Side-chain replacements in a minibinder for an acid phosphatase

The starting design is a helical minibinder of 88 residues that rests mainly through helices 3 and 4 against its target, an acid phosphatase from Actinomycetes. None of these binders has been made or assayed; all structures and effects on binding are predictions.

Target sequence: MTSTTRTTLLAVIALAGIALPAQAARADDALPSHQQWLSDVAAVMQDGPAYLDDRKARGGDKLAIVLDIDNTALQTHYDPGKATPPVLEFARHAKSKGFSVLFASYRPEAESARRAVSSAGYPVDGMCVRSVGDSGKAATKQRCRRRYTEQGYTITANVGNRPTDLEGGNYEKGYKLPDYDGRLS

Starting binder sequence: MSEEEKEIRKQNKEFLDNLTDEDFLKLGDYLKEQGVEGAPTAAEFYDEMYEVLKKLFPTFNIDEVYELYFQFVVFLKKNGLWSDFVLE

On binder helix 3, A43, Y46 and D47 cover the target's surface from P108 to R115. On helix 4, I62, Y66, Y69 and F70 lie against target loops, while D63 and E67 form salt bridges with target K137 and R130. Each candidate is built from the parent sequence, the best design up to that point, and compared with it.

Problem: What does D63N, in binder helix 4, do to binding?

Solution: Predicted binding is essentially unchanged. D63 lies against target K137 and forms a salt bridge with it. The neutral N63 keeps the contact without the charge pairing, and the binder shifts, so this bridge appears dispensable. The parent sequence keeps D63.

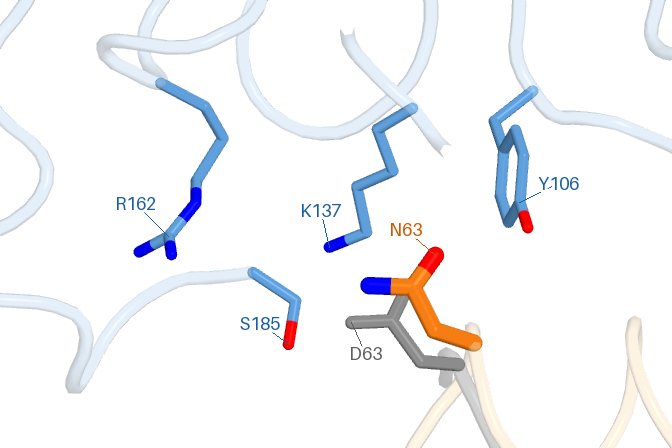
D63N, with the old side chain in gray, the new one in orange, and target Y106, K137, R162 and S185 in blue. Only one of the repeated predictions is pictured each time, with dashes for its possible hydrogen bonds; the description keeps to bonds found in a majority of the models.

Problem: How does the candidate with A42Y in helix 3 fare?

Solution: The replacement is predicted to impair binding and is dropped. A42 only grazes target E109, whereas Y42 presses against it. The added contact may be unfavorable because a large ring screens the carboxylate from water.

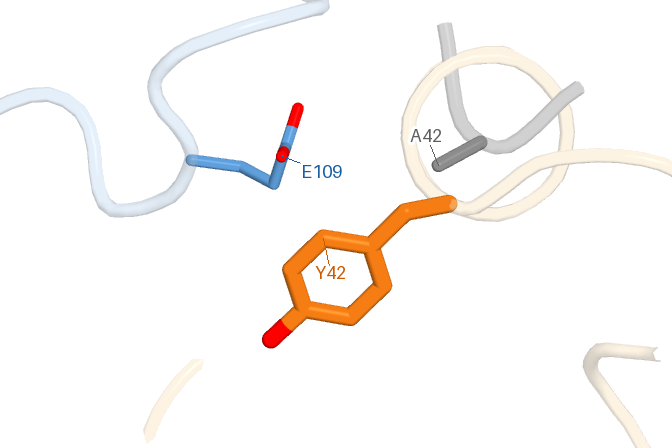
A42Y beside target E109.

Problem: What follows from S2T, in the binder's N-terminal loop?

Solution: It is expected to enhance affinity. S2 has no lasting contact with the target, while T2 brushes target R26, and binder E4 gains a salt bridge with that arginine. The benefit may be indirect, coming from how the start of helix 1 is placed. S2T joins the parent sequence.

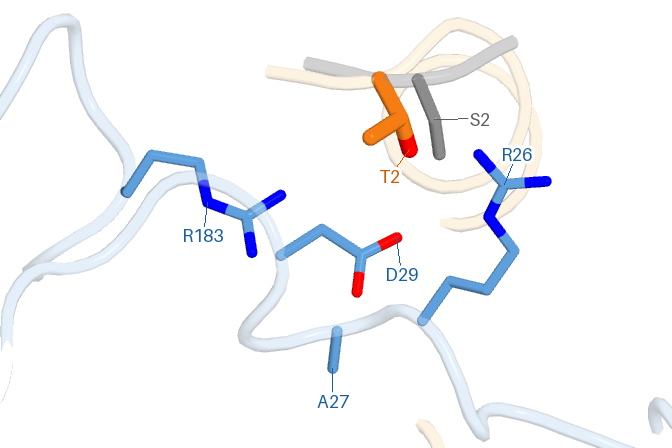
S2T with target R26, A27, D29 and R183.

Problem: What is the effect of A43E in helix 3?

Solution: Predicted binding is reduced. A43 fits against target E111 and S112, and E43 also reaches R115 to form a salt bridge. However, the binder moves, losing the hydrogen bond from its D47 to target S112 and the bridge from its E4 to target R26. The longer side chain probably disturbs more than it adds, and A43 stays.

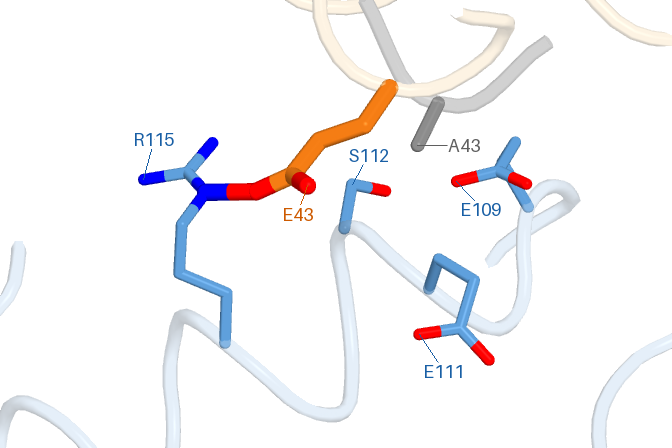
A43E with target E109, E111, S112 and R115.

Problem: Does F15I, in helix 1, alter binding?

Solution: Predicted binding stays about the same. In the parent sequence F15 rests on target A16 and I18, while I15 finds no regular partner. This hydrophobic contact seems to contribute little. The replacement is not kept.

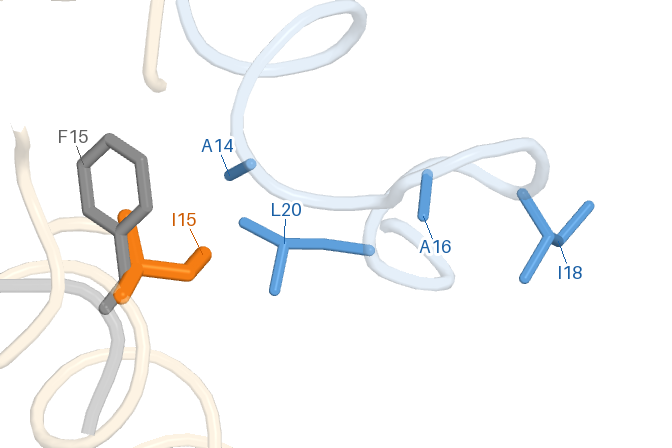
F15I with target A14, A16, I18 and L20.

Problem: How does A43L in helix 3 compare with the parent sequence?

Solution: It is predicted to impair binding severely and is discarded. Alanine sits against target E111 and S112, but the leucine candidate cannot be placed reliably on the target, so its contacts are unknown. Together with A43E, this suggests there is little room here for a larger side chain, charged or hydrophobic.

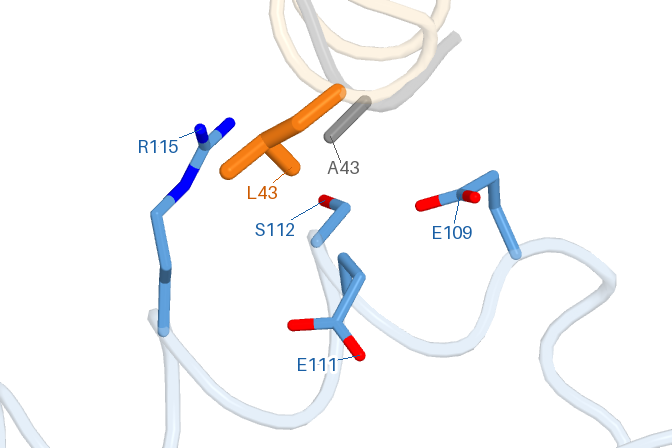
A43L laid onto the pose of the parent sequence, with target E109, E111, S112 and R115.

Problem: What happens when E33R reverses a charge in helix 2?

Solution: Expected affinity is much as before. Neither side chain holds a contact with the target. The binder shifts so that its T59 meets target Q23 and its E4 lets go of target R26, changes that may offset each other. E33 remains.

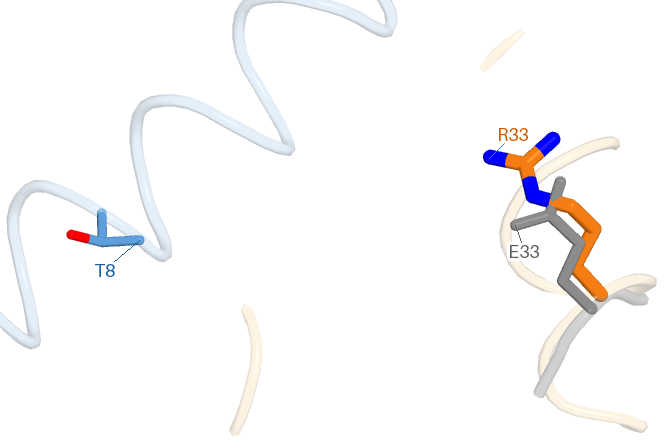
E33R with target T8.

Problem: What do D23S and L27E, both in helix 2, do together?

Solution: They leave predicted binding about level. D23 has no stable partner, and S23 only skims target I18. L27 lightly touches target L15, whereas E27 rests on A14. In the shifted pose, binder Q11 and N12 hydrogen-bond to target Q23, but binder E5 nears the like-charged target D29 and binder I62 leaves target D70. Gains and losses plausibly cancel, and neither replacement is carried forward.

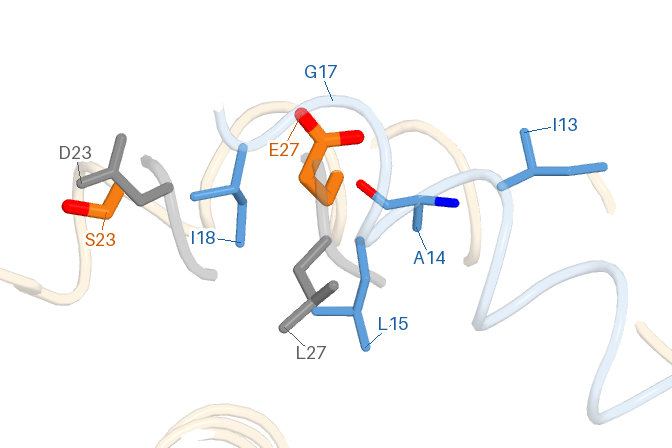
L27E and D23S, with the old binder laid onto the new pose near target I13, A14, L15, G17 and I18.

Problem: How does binding respond to E67L in helix 4?

Solution: The replacement is expected to reduce affinity. E67 forms a salt bridge with target R130, which the uncharged leucine scarcely reaches. Binder F70 also loses its contact with R130, although binder D63 gains one with target Y106. The glutamate may both pair with the arginine and hold it against the F70 ring. E67 is retained.

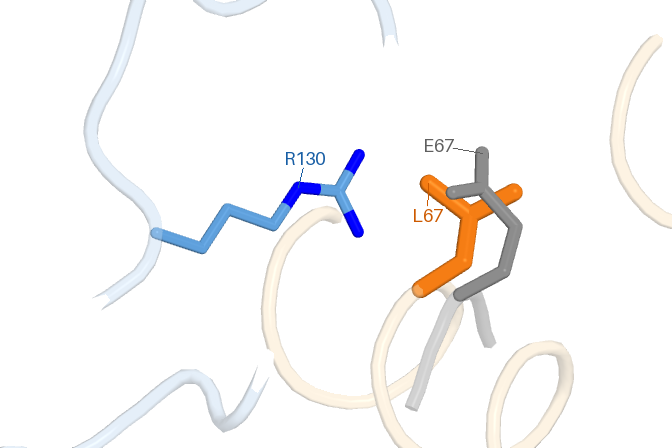
E67L beside target R130.

Problem: Y69F removes a hydroxyl group from helix 4. What is the result?

Solution: Predicted binding is reduced, so Y69 stays. Both rings lie on target P108, and the local contact does not explain the difference. The binder shifts, bringing its D23 and K26 onto the target's N-terminal stretch. Meanwhile its E4, D47 and I62 lose, respectively, the salt bridge to target R26, the hydrogen bond to S112 and the contact with D70. Those losses may account for the decline.

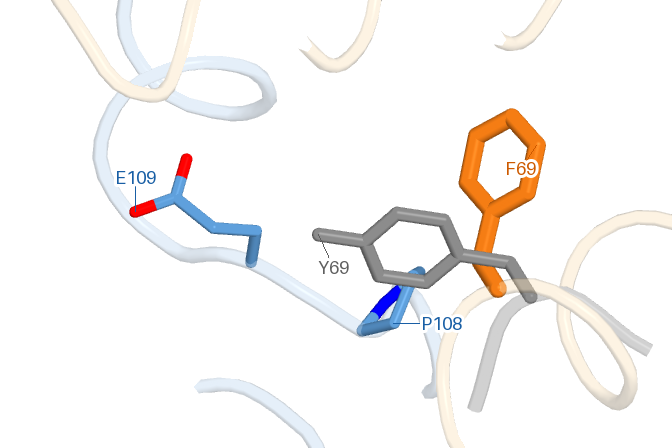
Y69F with target P108 and E109.

Problem: What does I62H, in helix 4, do?

Solution: It is predicted to improve binding greatly. H62 touches the same target residues as I62, namely D70, T76 and S185. Elsewhere, binder I8 gains contact with target L20, and binder D63 stops lying against K137. The pocket is acidic and rich in hydroxyls, so a polar imidazole probably suits it better than a hydrocarbon, though no specific hydrogen bond is seen. I62H enters the parent sequence.

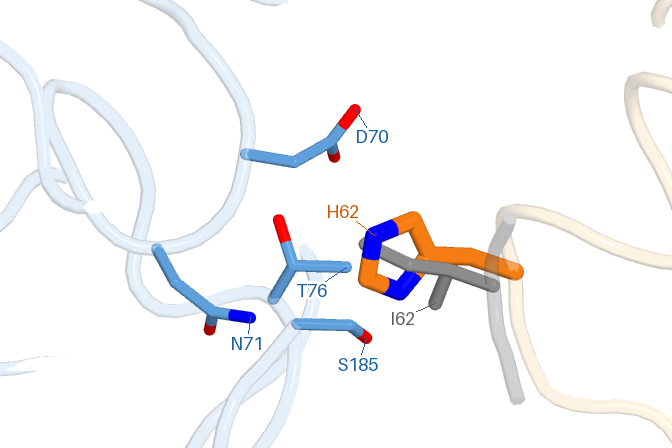
I62H with target D70, N71, T76 and S185.

Problem: How does a candidate combining Y69Q in helix 4 with D84N in helix 5 fare?

Solution: Predicted binding is improved, and both replacements are carried forward. Y69 lies on target P108 and E109, while Q69 only grazes P108. Position 84 makes no consistent contact in either form. As the binder shifts, its A42 settles on target E109, its I8 leaves L20 and its Y46 leaves S112. A preference for a polar group at position 69 would fit both this result and Y69F, but neither replacement is tried alone, so the credit cannot be assigned.

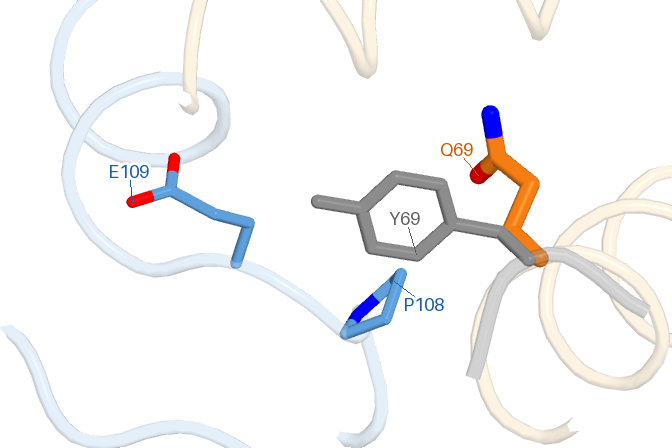
Y69Q with target P108 and E109.

Problem: What happens when H62I returns isoleucine to helix 4 in this background?

Solution: The reversal is expected to reduce affinity. H62 contacts target D70, T76 and S185, whereas I62 keeps only T76, in a shifted pose that brings binder Q69 onto target P108. This supports the inference that histidine better matches the polar pocket, and H62 stays.

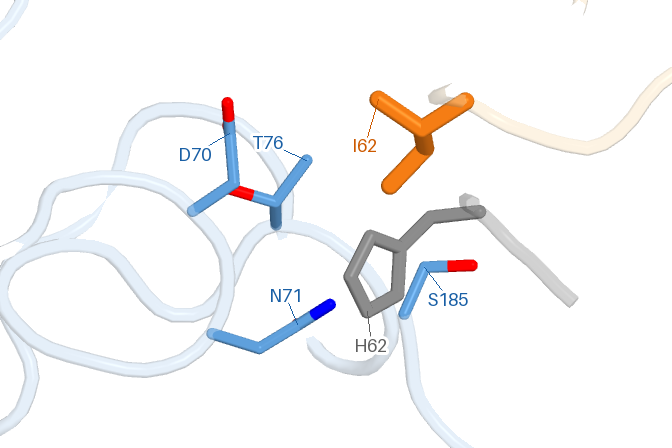
H62I with target D70, N71, T76 and S185.

Problem: Does the charge reversal E48K, in helix 3, affect binding?

Solution: No appreciable change in binding is predicted. The pose shifts, but neither glutamate nor lysine engages the target, which is probably why the charge matters little. The parent sequence keeps E48.

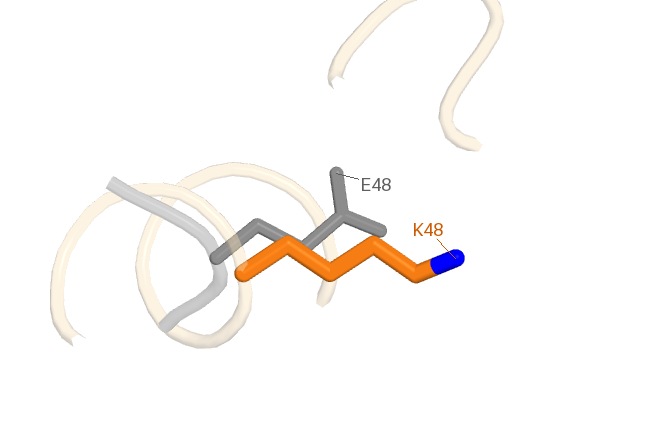
E48K, with no target residue near enough to be drawn.

Problem: What is the effect of L56I in helix 3?

Solution: Predicted binding is about unchanged. L56 brushes target A19, and I56 loses even that, while a shift brings binder E4 against target A22. Such marginal contacts seem to carry little weight, and L56 remains.

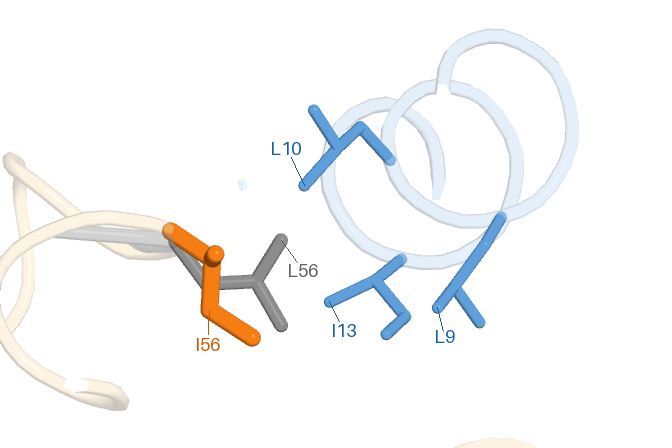
L56I with target L9, L10 and I13.

The best design overall carries S2T, I62H, Y69Q and D84N. Its predicted binding is greatly improved over the starting design, and its interface is modelled with confidence.

Final binder sequence: MTEEEKEIRKQNKEFLDNLTDEDFLKLGDYLKEQGVEGAPTAAEFYDEMYEVLKKLFPTFNHDEVYELQFQFVVFLKKNGLWSNFVLE

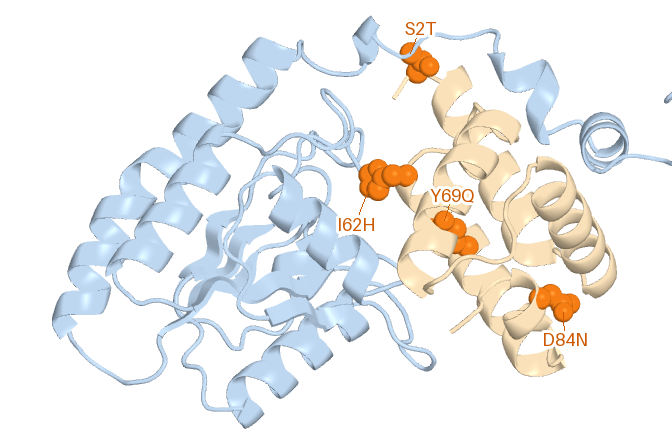
The whole final complex, with the target in pale blue, the binder in pale orange and the side chains that differ from the start as orange spheres.

The predictions favor an interface carried by binder helices 3 and 4. The clearest preferences are histidine over isoleucine at position 62, facing target D70, T76 and S185; a small alanine at 43, against target E111 and S112; and glutamate at 67, paired with target R130. Alanine is also preferred to tyrosine at 42, beside target E109. At the margins, the predictions favor threonine at binder position 2, and Q69 and N84 as a pair.

Other binder residues shape the modelled interface but are never varied. The aromatic Y46, Y66 and F70 surround target P108, with Y66 hydrogen-bonding to target R107, and the acidic D47 engages target S112 and R115.

The changes to avoid are added bulk at binder positions 42 and especially 43, leucine in place of the acid at 67, and phenylalanine at 69. Removing the charge at 63 makes little predicted difference, as do the replacements tried at 15, 23, 27, 33, 48 and 56. Against this target, the predictions reward matching the size and polarity of each site more than simply adding contacts.